User: The target is phospholipase A2, with this sequence: MKGLLILAWFLACGVHTVPGSLLNLMWMIEEVTGKNALINYAFYGCYCGWGGHGTPKDATDWCCWEHDRCYGRMEDNGCKYWTIYKHRVTRGLVTCERGSRCQMGLCNCDRKLVYCLKKNLRSYNNRYRHFPSFCCT

The starting nanobody, numbered sequentially rather than by an antibody scheme, is: QVQLQESGGGLVQAGGSLRLSCAVSGITISTYNMYWYRQAPGKQRELVAIIFSNGSKQMADSAKGRFTISRDNTKNTVYLQMDNLKPEDTAVYYCNANRDPYNYWGQGTQVTVSS

Predicted starting complex, target first:
Amino acid sequence: MKGLLILAWFLACGVHTVPGSLLNLMWMIEEVTGKNALINYAFYGCYCGWGGHGTPKDATDWCCWEHDRCYGRMEDNGCKYWTIYKHRVTRGLVTCERGSRCQMGLCNCDRKLVYCLKKNLRSYNNRYRHFPSFCCT
Amino acid sequence: QVQLQESGGGLVQAGGSLRLSCAVSGITISTYNMYWYRQAPGKQRELVAIIFSNGSKQMADSAKGRFTISRDNTKNTVYLQMDNLKPEDTAVYYCNANRDPYNYWGQGTQVTVSS
């Protein structure tokens, strides 16, 4: 979820160009869940938007916790989270197009996230949408 | 007074099984999110499993396929069934109950997996 924070920071600072890697995650979230990624997920709970601490607050927050760990494993293997990959979405199904090990790995991390977020849309809770990090214990 | 008491830990051979229990008094677990954490010596505490108040369950990747979280609301008890144990599962296991702002921890139970 680091990409959503970076994207929000760019927009807040008036930057008109956004790295293509952040658009990959943003588009995948919106294509699969139907929710705007920045509004709904950039500051959700303790783990959506940036790596955090404390207990995941609900199933949506858990999805982000798992995604943070997935990116952590990719970084441990020398992959940068800003790596650009190609994907397609057809009727809610995400296909990661063939690429390097890092491109396929990051795409898979993002694919798992968006399936998890969609599965848990019914329990999405607006009280966690802008959750202060100091409440994460 | 709220009390979380873990039990069921001990020494087990690699490949074996243990069932941890967290008996809870002073609160009703069905209204809380219930968590299992573990902490190995010299390491940060890590999340193992959750059962949310709505009944949905989540397992960390390190535990998927081997561990199962469950609860019995009539006994006010949460369980962690641990199968196919590995030496890297050796840790103190802690039960946690959370419903903001209320957050309660147990004292932990030692699990040791010998090779």

Model: All structures and mutation effects here are inferred from computational predictions, not measured.

User: What's the binding verdict on the binder mutation Gln58Trp?

Model: Unfavorable: weaker predicted binding. Gln58, in the binder's CDR2, hydrogen-bonds to target Trp62 and rests against it. With tryptophan there, the binder cannot be placed reliably. The large ring may fit poorly beside Trp62.

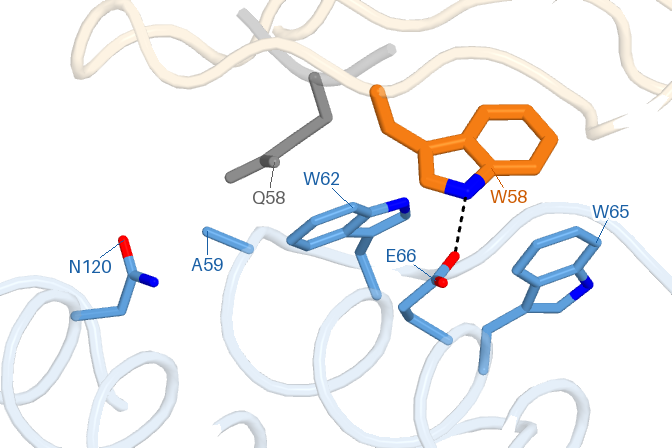
Gln58Trp, with the old side chain gray, the new one orange and target residues, including Trp62 and Trp65, blue. Dashes in these pictures mark polar contacts in a single prediction; only those that persist from model to model count as bonds in the text.

User: In which direction does Gln58Arg push binding?

Model: Downward, in the prediction. Again no dependable pose emerges. Arginine's broad, charged tip may be a poor substitute for the amide that meets target Trp62. The starting sequence remains the working design.

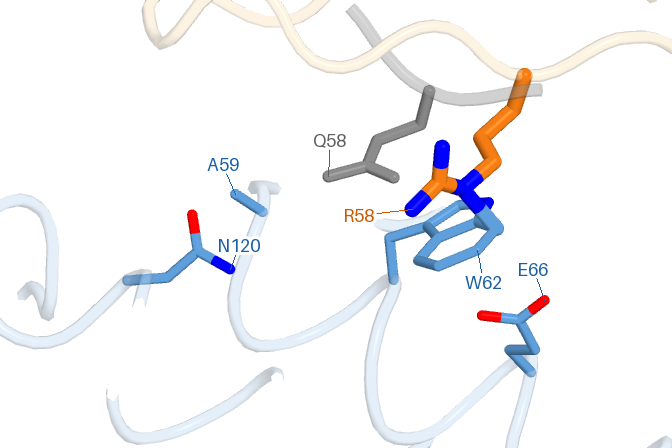
Gln58Arg beside target Ala59, Trp62 and Glu66.

User: Is Ser56Gln likely to make the binder stickier toward the target?

Model: Yes, it is predicted to be stickier. Ser56 in CDR2 has no consistent partner, whereas glutamine hydrogen-bonds to target Asn120 and Ser123, probably thanks to its longer reach. Binder Phe52 and Asn98 also gain contacts with target Lys57, while binder Ala60 leaves target Trp65. Ser56Gln joins the working design.

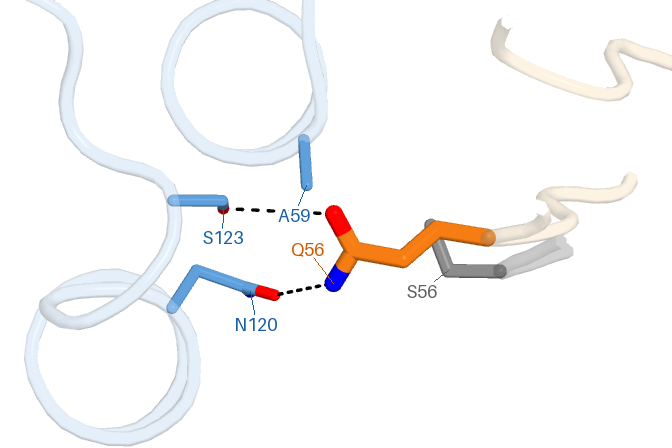
Ser56Gln with target Ala59, Asn120 and Ser123.

User: True or false: compared with the working design, Ile50Met changes binding very little.

Model: False; modelled binding deteriorates. Ile50 in CDR2 lies against target Pro56 and Trp62, and methionine keeps only Trp62. The branched isoleucine may fit this nonpolar patch better than a flexible chain. Gains elsewhere, including a salt bridge from binder Glu46 to target Arg69, do not compensate, so Ile50 stays.

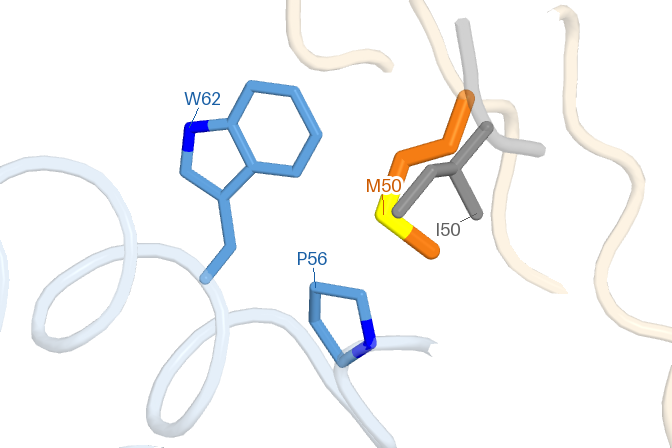
Ile50Met next to target Pro56 and Trp62.

User: Characterize the effect of Asp100Asn together with Asn103Lys.

Model: Unfavorable: predicted binding suffers greatly. In CDR3, Asp100 forms a salt bridge with target Lys57, and Asn103 grazes target Thr137. The variant has no reliable pose and is dropped. Removing a negative charge and adding a positive one near Lys57 could be responsible, but the two effects cannot be separated.

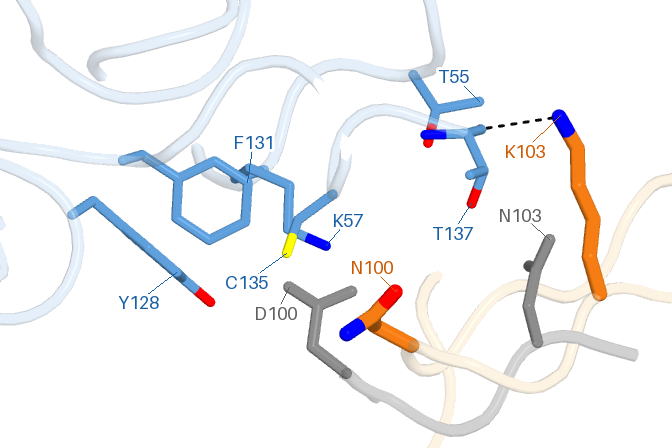
Asp100Asn and Asn103Lys with target Lys57, Phe131 and Thr137.

User: Claim: the Asn98Thr variant and the working design bind about equally. True or false?

Model: False; the variant is predicted to bind worse. Asn98 in CDR3 hydrogen-bonds to target Lys57, while threonine only brushes target Thr55. Its hydroxyl may not reach the lysine. New contacts elsewhere, such as binder Asn103 bonding to the backbone of target Thr137, are not enough, and Asn98 stays.

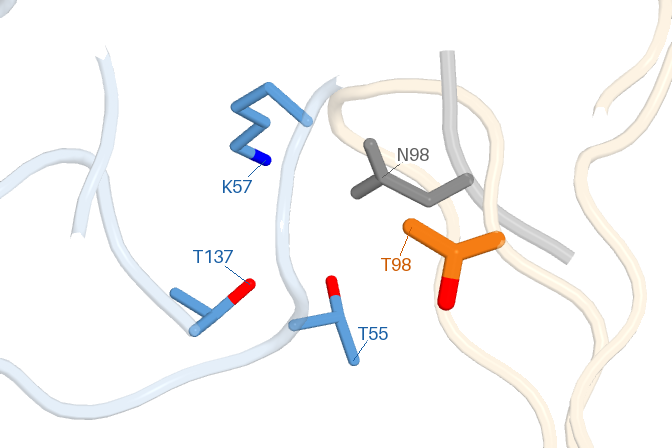
Asn98Thr among target Thr55, Lys57 and Thr137.

User: What's the binding verdict on Tyr35Thr?

Model: Favorable: stronger computed binding. Tyr35 in CDR1 presses against target Thr55 and hydrogen-bonds to it and to the backbone of target Pro56. Threonine makes only light contact with Thr55, but binder framework Tyr37 now hydrogen-bonds to that residue, while binder Ile50 loses Pro56. The smaller side chain may let this target loop settle more comfortably, though the contacts alone do not explain the gain. The mutation is carried forward.

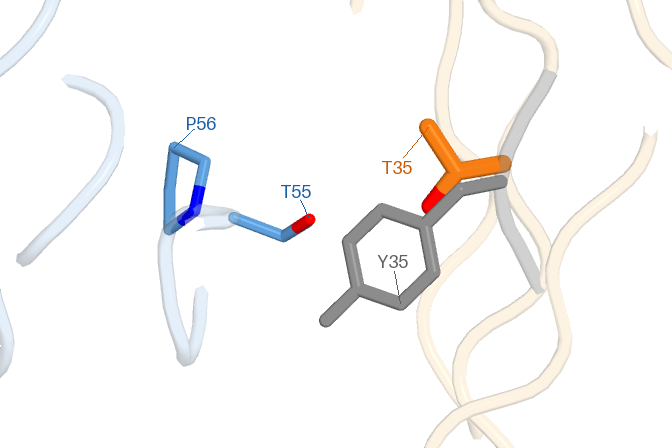
Tyr35Thr beside target Thr55 and Pro56.

User: In which direction do Phe52Glu and Asp100Gln together push binding?

Model: Sharply downward, by prediction. Phe52 in CDR2 covers target Lys57, Asp58 and Ala59, and binder Asp100 pairs with that lysine's charge. The variant removes both the ring and that charged partner, and no trustworthy arrangement is found. Either loss could matter, and neither mutation is kept.

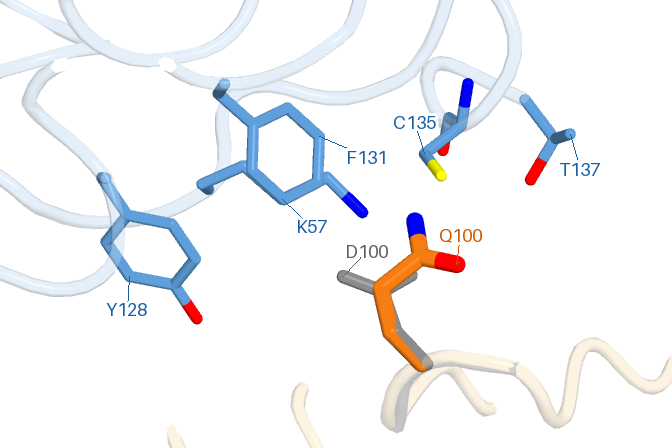
Asp100Gln near target Lys57 and Phe131, with the variant laid onto the earlier design's pose.

User: Is Asn33His likely to make the binder stickier?

Model: No, it is expected to be far less sticky. Asn33 in CDR1 hydrogen-bonds to the backbone of target Lys57. Histidine keeps that bond and adds contact with target Thr55, and salt bridges appear elsewhere. However, the hydrogen bonds from binder Tyr37 to Thr55 and binder Asn98 to Lys57 disappear. The ring may disturb how its neighbors meet the loop, so Asn33 stays.

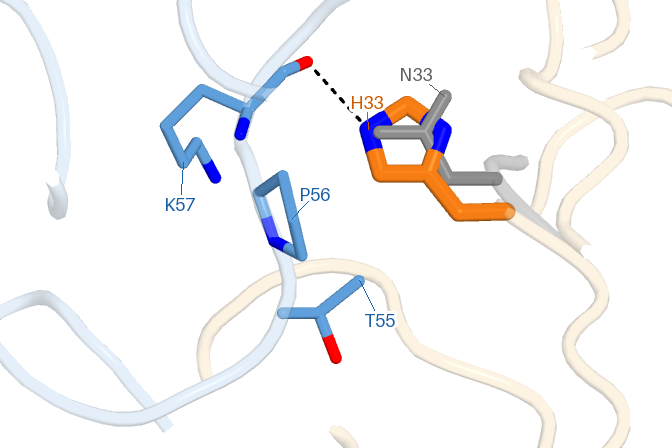
Asn33His with target Thr55, Pro56 and Lys57.

User: True or false: Gln56Phe plus Asn98Leu changes binding very little.

Model: False; predicted binding deteriorates severely. Binder Gln56 hydrogen-bonds to target Asn120 and Ser123, and binder Asn98 to target Lys57. Neither nonpolar replacement can make those bonds, which plausibly explains why the variant lacks a convincing pose. Each mutation's share is unknown, and both are dropped.

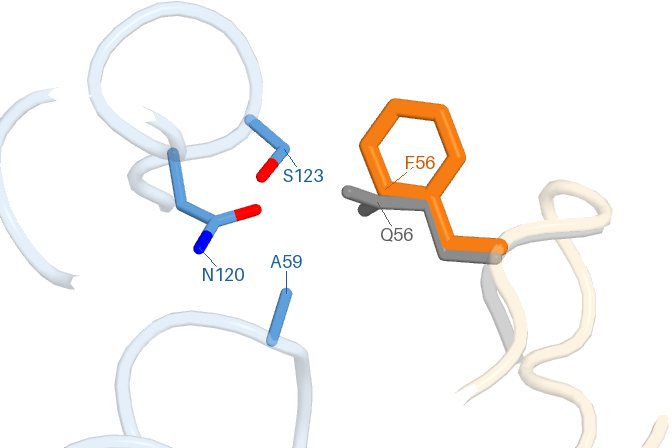
Gln56Phe near target Asn120 and Ser123.

User: Characterize the effect of Ile50Glu with Gln58Asn.

Model: Unfavorable: modelled binding suffers heavily. Both original CDR2 residues touch target Trp62, and the variant cannot be placed with confidence. Glutamate may put a charge against a nonpolar surface, and asparagine may be too short to keep glutamine's hydrogen bond, but neither is tested alone. The working design is unchanged.

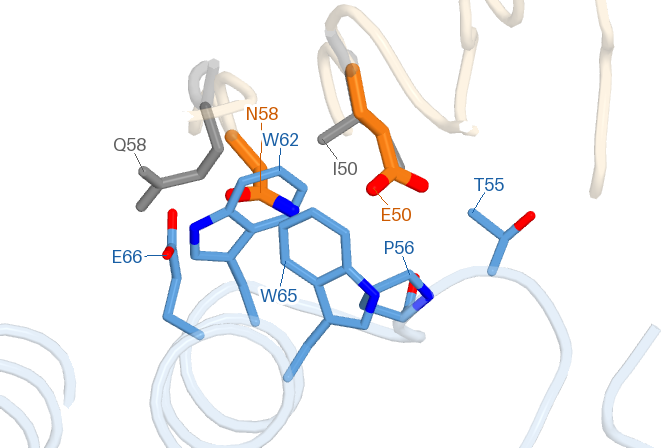
Ile50Glu and Gln58Asn around target Pro56 and Trp62, with the variant laid onto the earlier design's pose.

User: Claim: a variant with Asn33Val and Asn98Asp binds about as well as the working design. True or false?

Model: True, they are predicted to bind about equally. Binder Val33 loses the backbone hydrogen bond to target Lys57 and only skims that loop. Binder Asp98 forms a salt bridge with Lys57, touches target Thr55 and hydrogen-bonds to target Thr137. Meanwhile, binder Asp100 gives up its own salt bridge and meets target Phe131. Gains and losses may cancel, and the pair is not adopted.

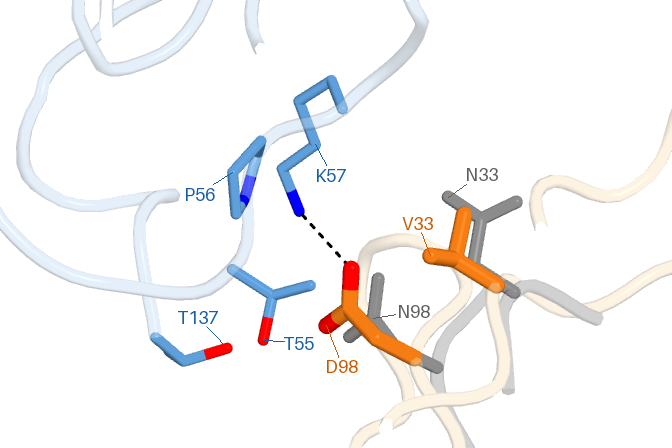
Asn33Val and Asn98Asp with target Thr55, Lys57 and Thr137.

User: What's the binding verdict on Phe52Asp with Asp100Tyr?

Model: Unfavorable: much weaker predicted binding. The binder again gives up its ring against target Lys57 through Ala59 and its acidic partner for Lys57, leaving no credible pose. The new aspartate might also repel target Asp58, though the pair does not isolate that. Neither mutation is retained.

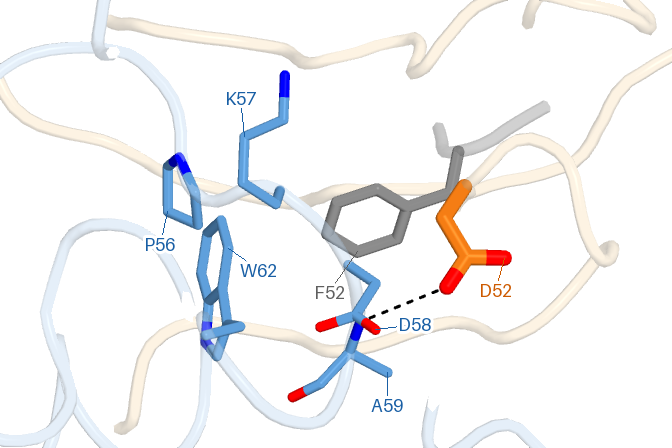
Phe52Asp beside target Lys57, Asp58 and Ala59.

User: In which direction do Gln58Lys and Asn96His push binding?

Model: Upward, in the model. Binder Lys58 loses glutamine's hydrogen bond but lies along target Trp62 and Ala59. Its slender chain may fit where tryptophan and arginine seemingly do not, although those are tested in an earlier design. In CDR3, Asn96 has no steady partner, while histidine lightly touches target Thr55. Neither mutation can take the credit alone, and both enter the working design.

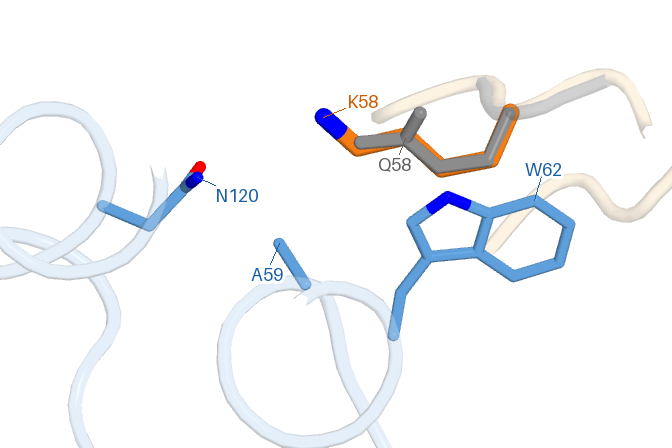
Gln58Lys with target Ala59, Trp62 and Asn120.

User: Is Phe52His likely to make the binder stickier?

Model: No, the prediction is far less sticky. Binder Phe52 rests on target Lys57, Asp58 and Ala59, and with histidine the placement becomes uncertain. This single mutation suggests that a smaller, more polar ring cannot replace phenylalanine's nonpolar face, consistent with both variants that put an acid here. Phe52 stays.

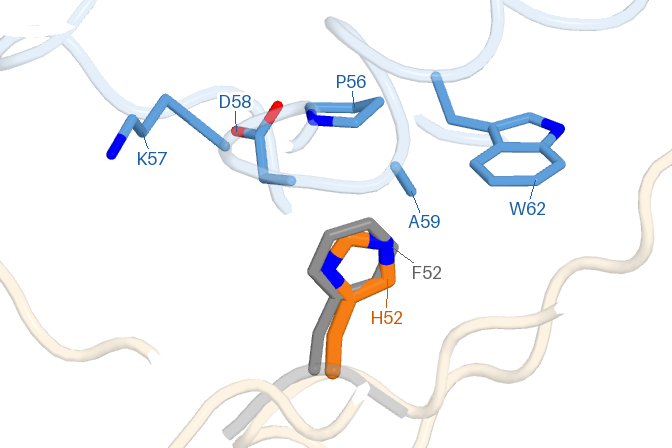
Phe52His near target Lys57, Asp58 and Ala59.

User: True or false: compared with the working design, His96Glu changes binding very little.

Model: True, as computed. Binder His96 just grazes target Thr55, whereas glutamate hydrogen-bonds to it. The cost of drawing a charged group out of water may offset that bond. His96 is kept.

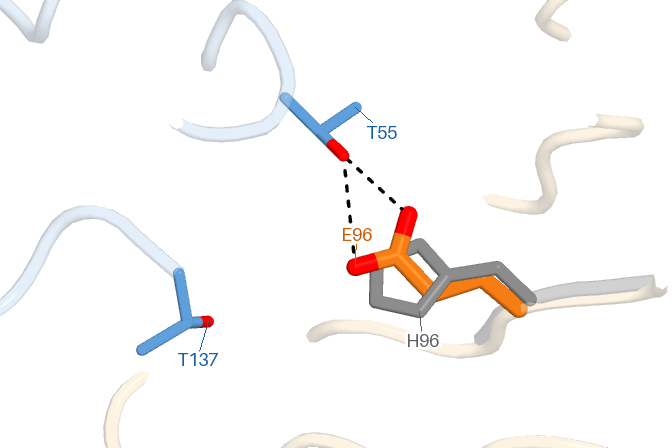
His96Glu with target Thr55 and Thr137.

User: Which design comes out best overall?

Model: The one carrying Tyr35Thr, Ser56Gln, Gln58Lys and Asn96His. Its interface is modelled with confidence, and its predicted binding is far better than that of the starting nanobody. Its sequence is: QVQLQESGGGLVQAGGSLRLSCAVSGITISTYNMTWYRQAPGKQRELVAIIFSNGQKKMADSAKGRFTISRDNTKNTVYLQMDNLKPEDTAVYYCHANRDPYNYWGQGTQVTVSS

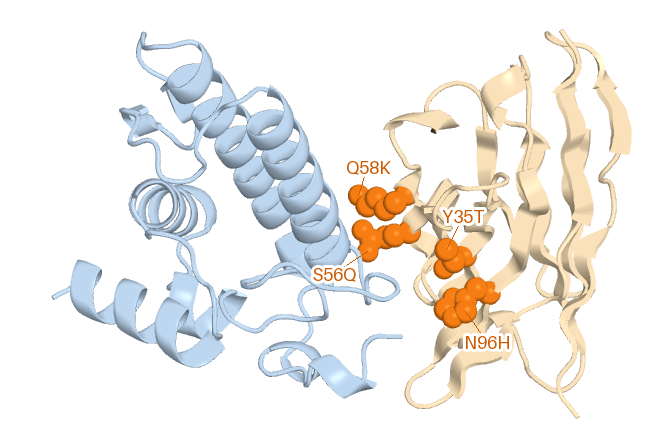
The whole final complex, with the target pale blue, the binder pale orange and the side chains that differ from the start as orange spheres.

User: What does this target want from a binder?

Model: The predictions favor a mostly polar grip on the target loop from Thr55 to Asp58. Binder Thr35 and Tyr37 meet Thr55, with the smaller threonine preferred over tyrosine at 35. Binder Asn33, Asn98 and Asp100 engage target Lys57 through hydrogen bonds and a salt bridge. Valine at 33 paired with aspartate at 98 does about as well, and binder position 96 accepts histidine or glutamate.

In CDR2, they favor phenylalanine at 52 over target Lys57 through Ala59, isoleucine at 50 against target Trp62, and a long polar side chain at 56 to reach target Asn120 and Ser123. Lysine suits binder position 58, at least alongside His96.

They disfavor polar or acidic replacements for binder Phe52, tryptophan or arginine at 58, methionine at 50, histidine at 33, and mutations that take a polar partner from target Lys57 without supplying another.